Q: The target is a DUF3783 domain-containing protein from Lachnospiraceae: MEKILLFHGDTETERKVRNVANRLKMNMTSMSDPDPDSLLEDLAQGREVSQDVSANPEASLLLFCGLREKRLDKLLFELRREEVTVEYKAILTPVNRTWTLRHLCLEMQREKAAISRKS

The starting design is an 89-residue minibinder: MSLEEIIEKYGKDLSEEEKEFLKEILKSYSRRYKEYGFKSEEEFYEYVMKYILLPLAEKEEKYGPIVGFRSYMRERVKELLEELKKRNQ

The predicted pose of the binder on its target:
Amino acid sequence: MEKILLFHGDTETERKVRNVANRLKMNMTSMSDPDPDSLLEDLAQGREVSQDVSANPEASLLLFCGLREKRLDKLLFELRREEVTVEYKAILTPVNRTWTLRHLCLEMQREKAAISRKS
Amino acid sequence: MSLEEIIEKYGKDLSEEEKEFLKEILKSYSRRYKEYGFKSEEEFYEYVMKYILLPLAEKEEKYGPIVGFRSYMRERVKELLEELKKRNQ
């Protein structure tokens, strides 16, 4: 199913993303303090492994689930049009669905650092 | 037109790393071009690059980096080629 997960979004970002999701008729879930040791597939299913540990990653992140190309294109266009600003974007895939959120955030930081060296 | 010429024609604005990625995908399916309804590997390369791979690759350049996008592209190409194969039957 088409789903958008927003992690660590502030109130304004959450509102903008929800507006986009509603316009496109996509499911949307916002998690302000997710457990970073939760698997991405569990978070996408609305399950979270609750632990009494402060979340390490605090960067805002959008995770796109189950979108075909045309739907992903519409989503990305509308997010830019609404001026949604998040630090990271990712797609849930068969490879990363068993990653923890912590693992995803580390990988995203690594990729961002590599791109920044180019400029 | 050769694979190299097609990559330069349609992918000239792409990084060398991305061009190599796209060539890998094209080569992995090209010997099966008849299954997908093409008359030659060259016809296969041009169609798939122009109508499948390039539109996908342009998303990341347009909207910024997206983690998992290469894996998504591989799966999407597989899906679209299977659709072509079904139409050819």
């Amino acid at each position: 199913m088409e789903k958008i997960l927003l992690f660590h979004g502030d109130t304004e970002t959450e509102r903008k993303v929800r507006n986009v999701a509603n316009r496109l008729k996509m499911n949307m879930t916002s998690m302000s303090d997710p457990d970073p040791d939760s698997l991405l597939e569990d978070l996408a299913q609305g399950r979270e492994v609750s632990q009494d540990v402060s979340a390490n990653p605090e960067a805002s992140l959008l995770l796109f689930c189950g979108l075909r190309e045309k739907r992903l294109d519409k989503l990305l266009f509308e997010l830019r049009r609404e001026e949604v600003t998040v630090e990271y974007k990712a797609i849930l895939t068969p490879v990363n669905r068993t990653w923890t959120l912590r693992h995803l955030c580390l990988e995203m930081q690594r990729e961002k650092a590599a791109i920044s060296r180019k400029s | 037109m050769s694979l190299e010429e097609i990559i330069e024609k349609y992918g000239k604005d792409l990084s060398e790393e991305e061009k190599e990625f796209l060539k890998e995908i094209l080569k992995s399916y090209s010997r099966r071009y008849k299954e997908y309804g093409f008359k030659s590997e060259e016809e296969f390369y041009e169609y798939v690059m122009k109508y499948i791979l390039l539109p996908l690759a342009e998303k990341e350049e347009k909207y910024g980096p997206i983690v998992g996008f290469r894996s998504y592209m591989r799966e999407r190409v597989k899906e679209l080629l299977e659709e072509l194969k079904k139409r050819n039957q």

Where do they meet?

A: Every structure and outcome here is computed, and none comes from a binding measurement. The binder's third helix lies against the target helix carrying Glu69, Leu76 and Arg80. The following binder loop pairs with the target strand from Lys89 to Ile91, and the binder's fourth helix faces target loops around Arg68 and Thr93.

Q: The first replacement is Arg76→Asn, in the binder's fourth helix. The arginine forms a salt bridge with target Glu69 and lies near target Arg68. Does this reduce affinity?

A: No, it raises predicted affinity. Asn76 only grazes target Glu69, so relieving repulsion from Arg68 probably outweighs losing the salt bridge. This variant becomes the parent sequence, the best so far and the base for further replacements.

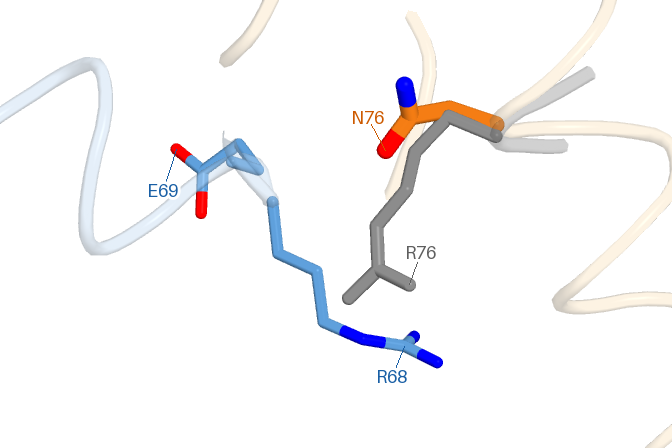
Arg76→Asn beside target Arg68 and Glu69, with the old side chain gray, the new one orange and target residues blue. These views use one predicted model apiece and draw its polar contacts as dashes; only those that persist from model to model count as bonds in the text.

Q: Binder Ile66, in the loop, rests against target Leu76, Lys89, Ala90 and Ile91. Is Ile66→Glu bad news for binding?

A: Yes, predicted binding suffers badly, and no reliable arrangement of the complex emerges. Burying a charge in this largely nonpolar patch is probably costly.

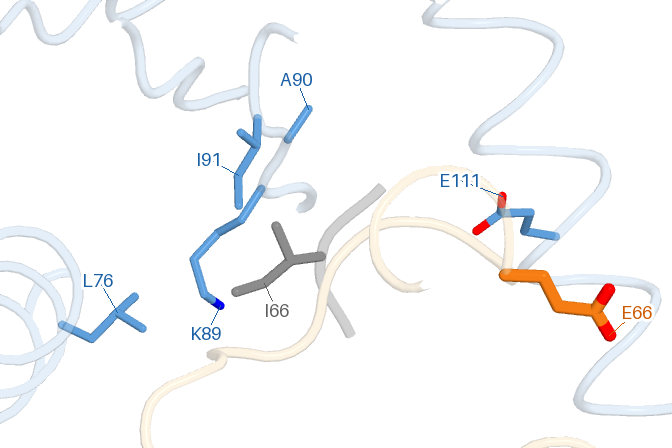
Ile66→Glu laid onto the earlier pose, near target Leu76, Lys89, Ala90 and Ile91.

Q: Binder Ser71, in the fourth helix, touches target Thr93. What happens to affinity with Ser71→Phe?

A: Predicted affinity falls. The ring reaches target Pro94 as well as Thr93, but binder Leu56 and Lys59 lose their packing against target Glu69, and binder Phe69 leaves target Ile91. The bulk may disturb the fit elsewhere.

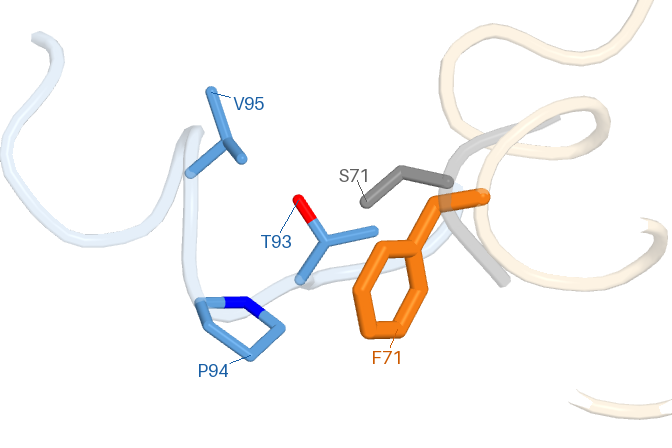
Ser71→Phe beside target Thr93, Pro94 and Val95.

Q: Binder Val67, in the loop, makes backbone hydrogen bonds with target Lys89 and Ile91 and contacts Ala90, Leu104 and Met108. Is the Val67→Met variant a stronger or weaker binder than the parent sequence?

A: Neither; it is predicted to bind about equally, so valine stays. Methionine trades target Leu104 for Glu107 and Glu111 while keeping the backbone bonds, which may matter more than the side chain.

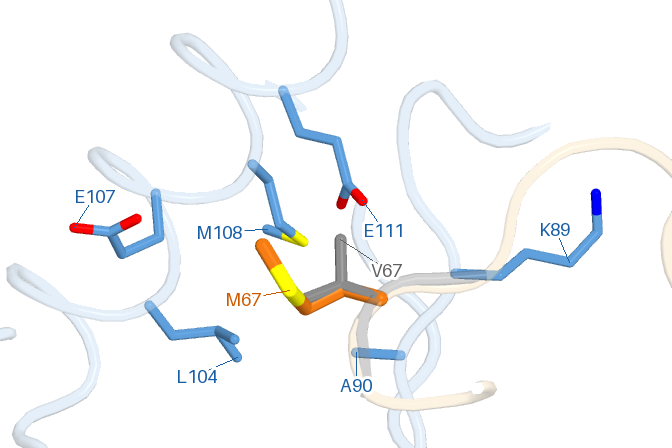
Val67→Met among target Ala90, Leu104, Glu107, Met108 and Glu111.

Q: Next is Ile66→Leu/Tyr72→Asp. Binder Ile66 sits on the target strand, while Tyr72, in the fourth helix, contacts target Leu72 and Ile91 and hydrogen-bonds to the backbone of target Leu67 and Glu69. Does the pair strengthen or weaken the complex?

A: It greatly weakens the modelled complex, leaving no trustworthy pose. Aspartate lacks the ring's reach and leucine branches differently from isoleucine, so either could spoil the fit.

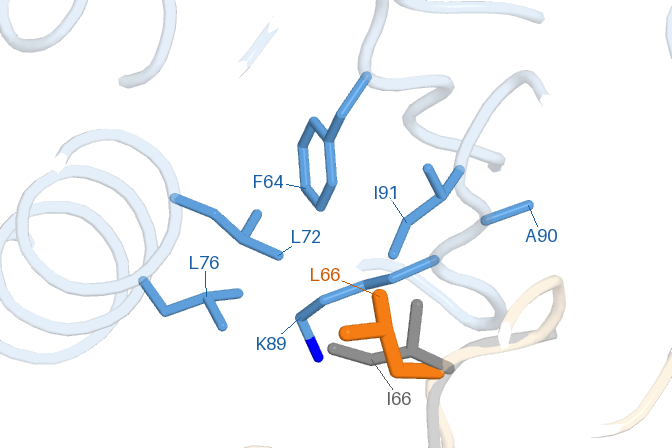
Ile66→Leu near target Phe64, Leu72, Leu76 and Ile91.

Q: In the binder's fourth helix, Glu75 leans on target Pro94 and Asn76 brushes target Glu69. Does Glu75→Trp/Asn76→Arg reduce affinity?

A: Yes, predicted affinity drops sharply, and the binder cannot be placed with confidence. Arginine presumably restores the repulsion from target Arg68, though the bulky tryptophan may also contribute.

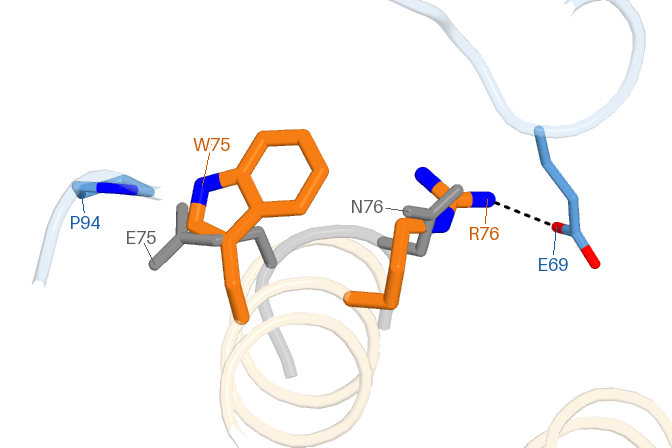
Glu75→Trp/Asn76→Arg beside target Glu69 and Pro94.

Q: Ile66→Val/Glu75→Tyr alters the binder's contacts with the target strand and Pro94, respectively. Is that bad news?

A: Yes, predicted binding suffers greatly, with no dependable pose to inspect. Valine may underfill the nonpolar patch, or tyrosine may crowd target Pro94; this round cannot separate them.

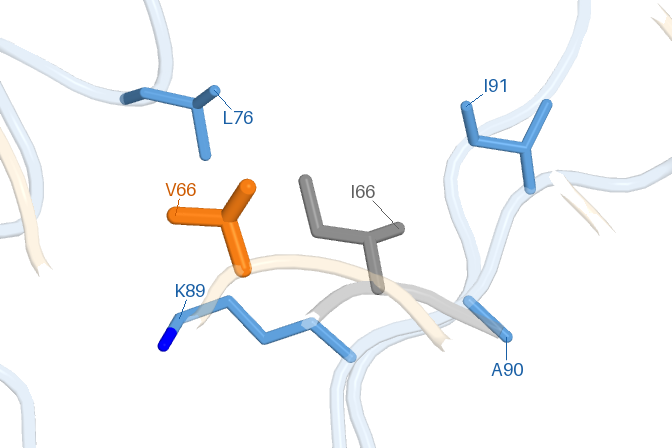
Ile66→Val against target Leu76, Lys89, Ala90 and Ile91.

Q: Binder Glu17, in the second helix, just reaches target Lys118, and binder Val67 pairs with the target strand. What happens to affinity with Glu17→Leu/Val67→Asp?

A: It falls in the prediction. Leu17 finds no lasting contact. Asp67 keeps the backbone bonds and packing but sits near target Glu111. That repulsion, or losing the acid near target Lys118, could be responsible.

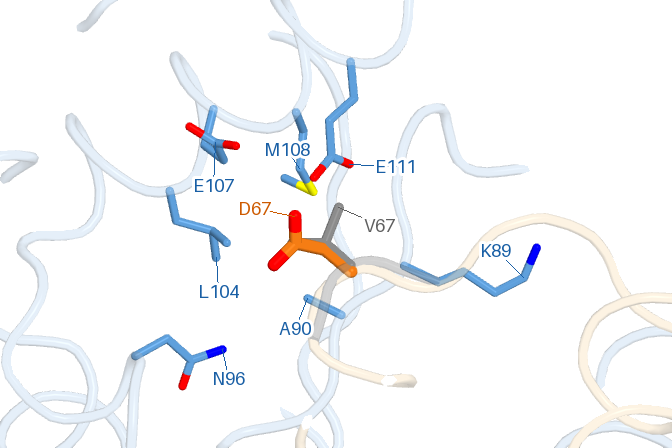
Val67→Asp among target Ala90, Leu104, Met108 and Glu111.

Q: Binder Tyr63, in the third helix, nestles against target Leu76, Phe77 and Arg80, with a backbone hydrogen bond to Lys89. Binder Ile66 shares target Leu76. Is Tyr63→Phe/Ile66→Val stronger or weaker than the parent sequence?

A: It is predicted to be far weaker, with no credible pose. Losing just a hydroxyl and a methyl group does this, suggesting a closely fitted patch, although neither replacement is tested alone.

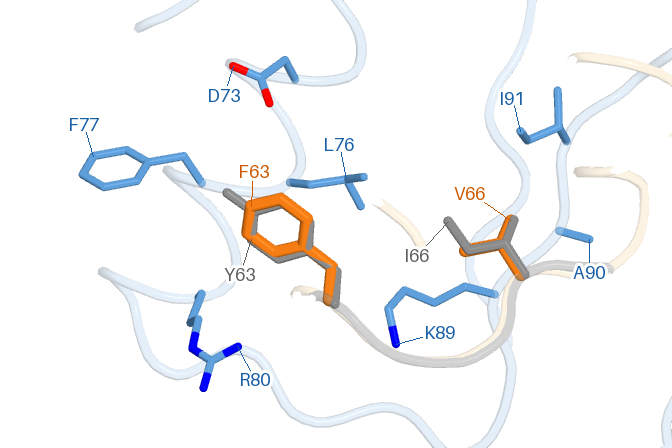
Tyr63→Phe/Ile66→Val near target Leu76, Phe77, Arg80 and Ile91.

Q: Tyr63→Ser/Tyr72→His replaces the binder's rings on target Phe77 and Leu72, respectively. Does it strengthen or weaken the complex?

A: It weakens the modelled complex. Ser63 keeps target Leu76 and hydrogen-bonds to Arg80 but loses Phe77. His72 retains packing without tyrosine's bonds to the target backbone. Binder Lys62 also loses its backbone bond to target Arg80, and binder Glu75 leaves target Pro94, so several losses probably add up.

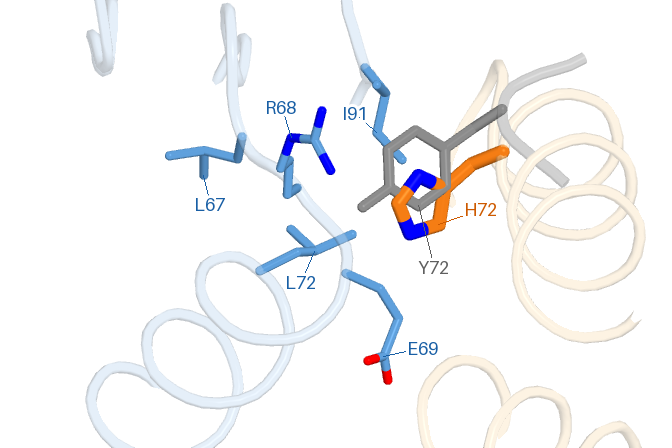
Tyr72→His beside target Leu67, Glu69, Leu72 and Ile91.

Q: The parent sequence still carries only Arg76→Asn, with that asparagine skimming target Glu69. Does Asn76→Tyr reduce affinity?

A: No, predicted affinity stays about the same, and asparagine is kept. Tyrosine makes fuller contact with target Glu69, but extra packing there apparently adds little.

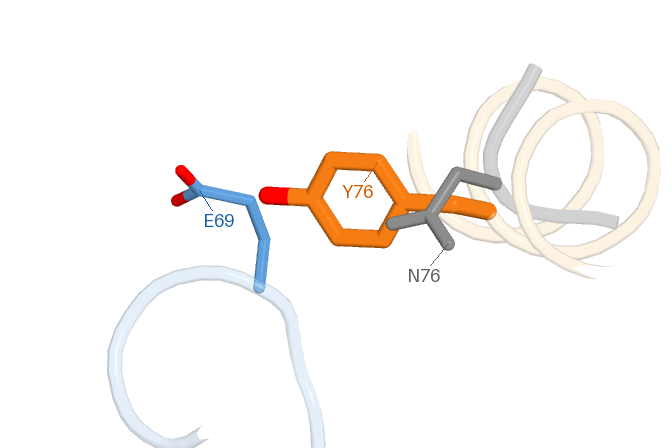
Asn76→Tyr beside target Glu69.

Q: What about Ser71→Gln/Asn76→Glu, where the serine touches target Thr93 and the asparagine hardly meets target Glu69? Bad news?

A: No, very good news: predicted binding rises greatly, and this becomes the parent sequence. Gln71 contacts target Thr93 and Val95. Glu76 lies against target Arg68, forms a salt bridge with it and hydrogen-bonds to the backbone of target Glu69. Charge pairing would fit the earlier benefit of removing arginine here, but glutamine may share the credit.

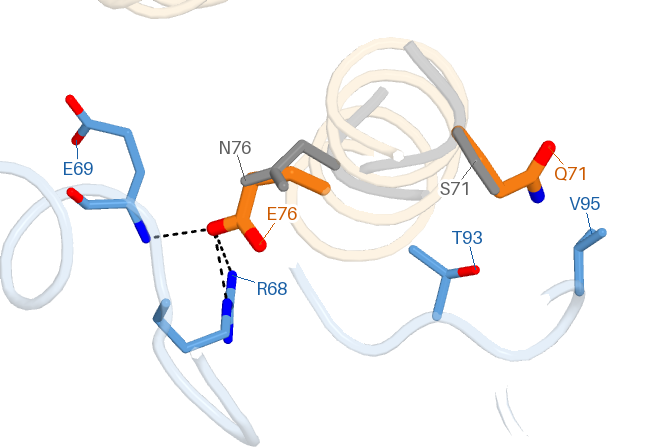
Ser71→Gln/Asn76→Glu with target Arg68, Glu69, Thr93 and Val95.

Q: Farther along the binder's fourth helix, Glu79 rests on target Arg68 and Leu80 scarcely reaches it. What happens to affinity with Glu79→Thr/Leu80→Glu?

A: Predicted affinity rises, and both replacements join the parent sequence. Thr79 maintains contact with target Arg68 and Glu80 adds a salt bridge to it, although binder Glu76 stops packing against target Glu69. An acid seems better placed at position 80 than at 79.

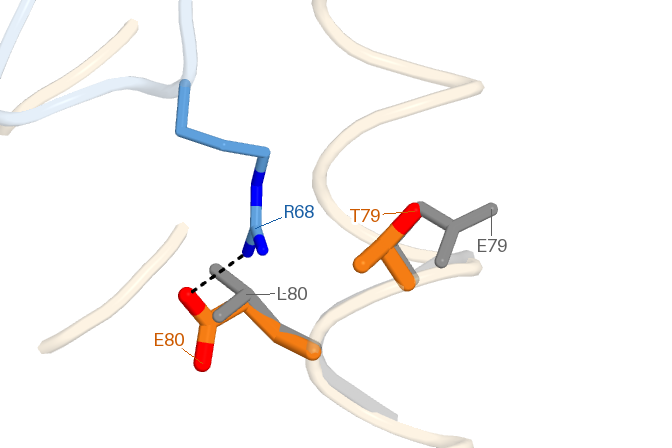
Glu79→Thr/Leu80→Glu around target Arg68.

Q: Binder Tyr63 covers target Leu76, Phe77 and Arg80, and binder Glu75 meets target Pro94. Is Tyr63→Gln/Glu75→Asp a stronger or weaker binder than the parent sequence?

A: A weaker one, as computed. Gln63 keeps only target Leu76, Asp75 merely brushes target Thr93 and Pro94, and binder Ile66 loses target Leu76. Thinner packing is the likely cause.

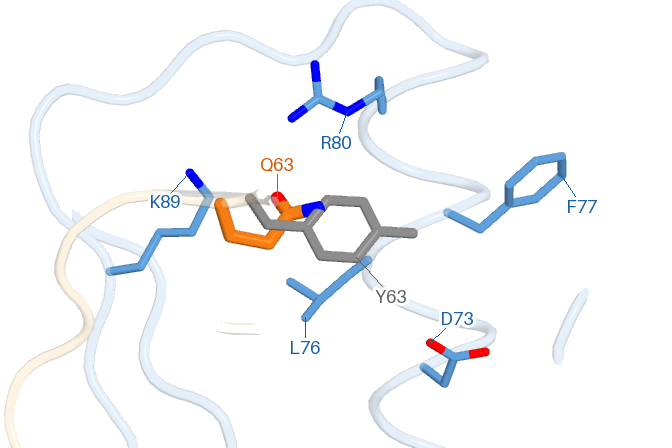
Tyr63→Gln near target Leu76, Phe77 and Arg80.

Q: Binder Gly68, in the loop, lightly touches target Ile91, Thr93 and Asn96, and binder Tyr72 bonds to the target backbone. Does Gly68→Ala/Tyr72→Phe strengthen or weaken the complex?

A: It weakens the predicted complex. Ala68 makes only glancing contacts. Phe72 still meets target Leu72 and Ile91 but lacks the hydroxyl for those bonds, a plausible cause, though alanine may also strain the loop. Binder Glu17 loses a salt bridge to target Lys118, and binder Val67 loses target Leu104.

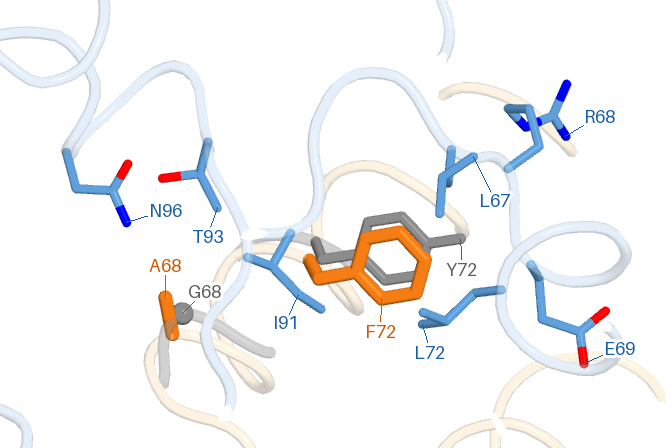
Gly68→Ala/Tyr72→Phe with target Leu67, Glu69, Leu72, Ile91 and Thr93.

Q: Binder Val67 still pairs with the target strand and touches target Ala90, Leu104 and Met108. Does Val67→Glu reduce affinity?

A: No, it leaves predicted affinity about as is, and valine stays. Glu67 preserves the backbone bonds and packing despite nearby target Glu107, again suggesting that the backbone matters most here.

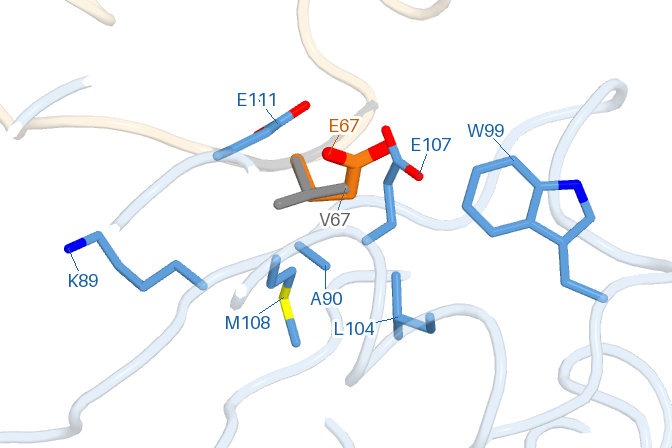
Val67→Glu among target Ala90, Leu104, Glu107 and Met108.

Q: Binder Leu56, in the third helix, lies against target Glu69. Is Leu56→Phe bad news?

A: Yes, predicted binding suffers. Phe56 keeps that contact, and binder Lys59 loses packing against target Asp73. Yet binder Phe69 gains target Ile91 and binder Tyr72 gains a bond to target Arg68's backbone, so the contacts offer no clear explanation.

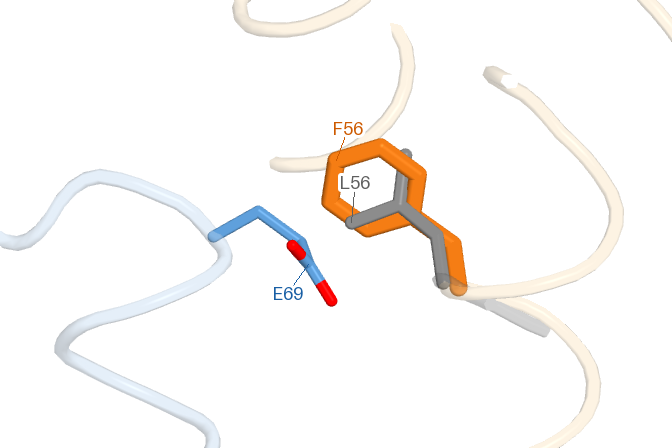
Leu56→Phe beside target Glu69.

Q: Tyr63→Met/Gly68→Gln changes the binder's ring on the target helix and its glycine near target Thr93. What happens to affinity?

A: Predicted affinity falls steeply, and the binder shifts position. Met63 keeps target Leu76 and Arg80 but loses Phe77. Gln68 hydrogen-bonds to target Thr93 and contacts Asn96 and Trp99, while binder Lys59 and Lys62 lose target Leu72 and Arg80, respectively. Either replacement may unseat the third helix.

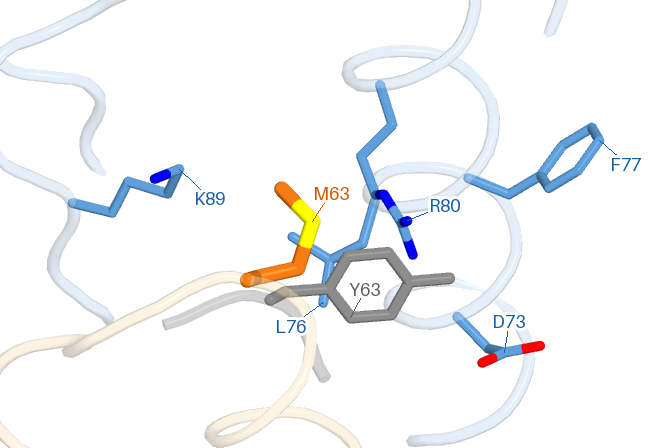
Tyr63→Met near target Leu76, Phe77, Arg80 and Lys89.

Q: And Tyr63→Lys alone, replacing the ring on target Leu76, Phe77 and Arg80: stronger or weaker than the parent sequence?

A: Weaker, in the prediction. Lys63 keeps only target Leu76 and brings positive charge near Arg80, while binder Lys59 and Lys62 lose the same contacts as in the previous round. Lost ring packing and repulsion probably both count.

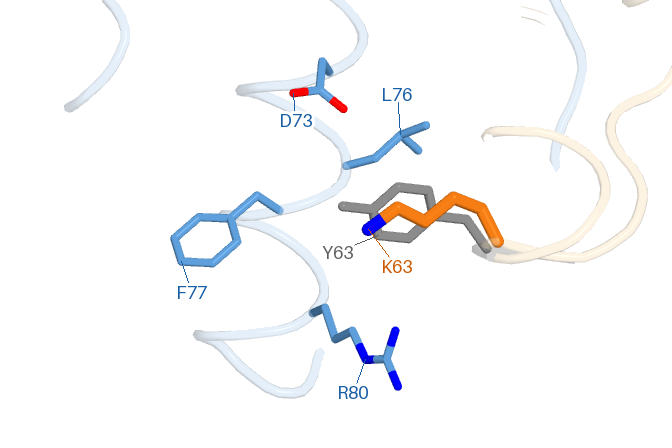
Tyr63→Lys near target Asp73, Leu76, Phe77 and Arg80.

Q: Which design comes out best overall?

A: The one carrying Ser71→Gln/Arg76→Glu/Glu79→Thr/Leu80→Glu, which has a confidently modelled interface and is predicted to bind far better than the start: MSLEEIIEKYGKDLSEEEKEFLKEILKSYSRRYKEYGFKSEEEFYEYVMKYILLPLAEKEEKYGPIVGFRQYMREEVKTELEELKKRNQ

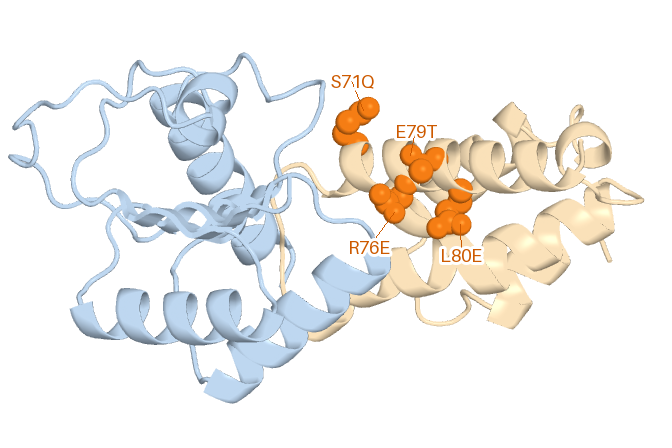
The final complex, with the target pale blue, the binder pale orange and side chains that differ from the start as orange spheres.

Q: So what does this target want from a binder?

A: The predictions favor acids around target Arg68, supplied by binder Glu76, Glu80 and Glu83, along with Gln71 and Thr79, whose individual contributions are unresolved. They favor keeping binder Ile66 in the nonpolar patch, Tyr63 on the target helix, and Tyr72 with its hydroxyl reaching the target backbone. Every variant altering those three fares worse, though most carry a second replacement. Binder position 67 supplies backbone pairing and accepts valine, methionine or glutamate.

The predictions argue against positive charge at binder positions 63 and 76, an acid at 66, and phenylalanine at 56 or 71. Binder Gly68 and Glu75 seem best left alone, though that evidence comes only from paired replacements.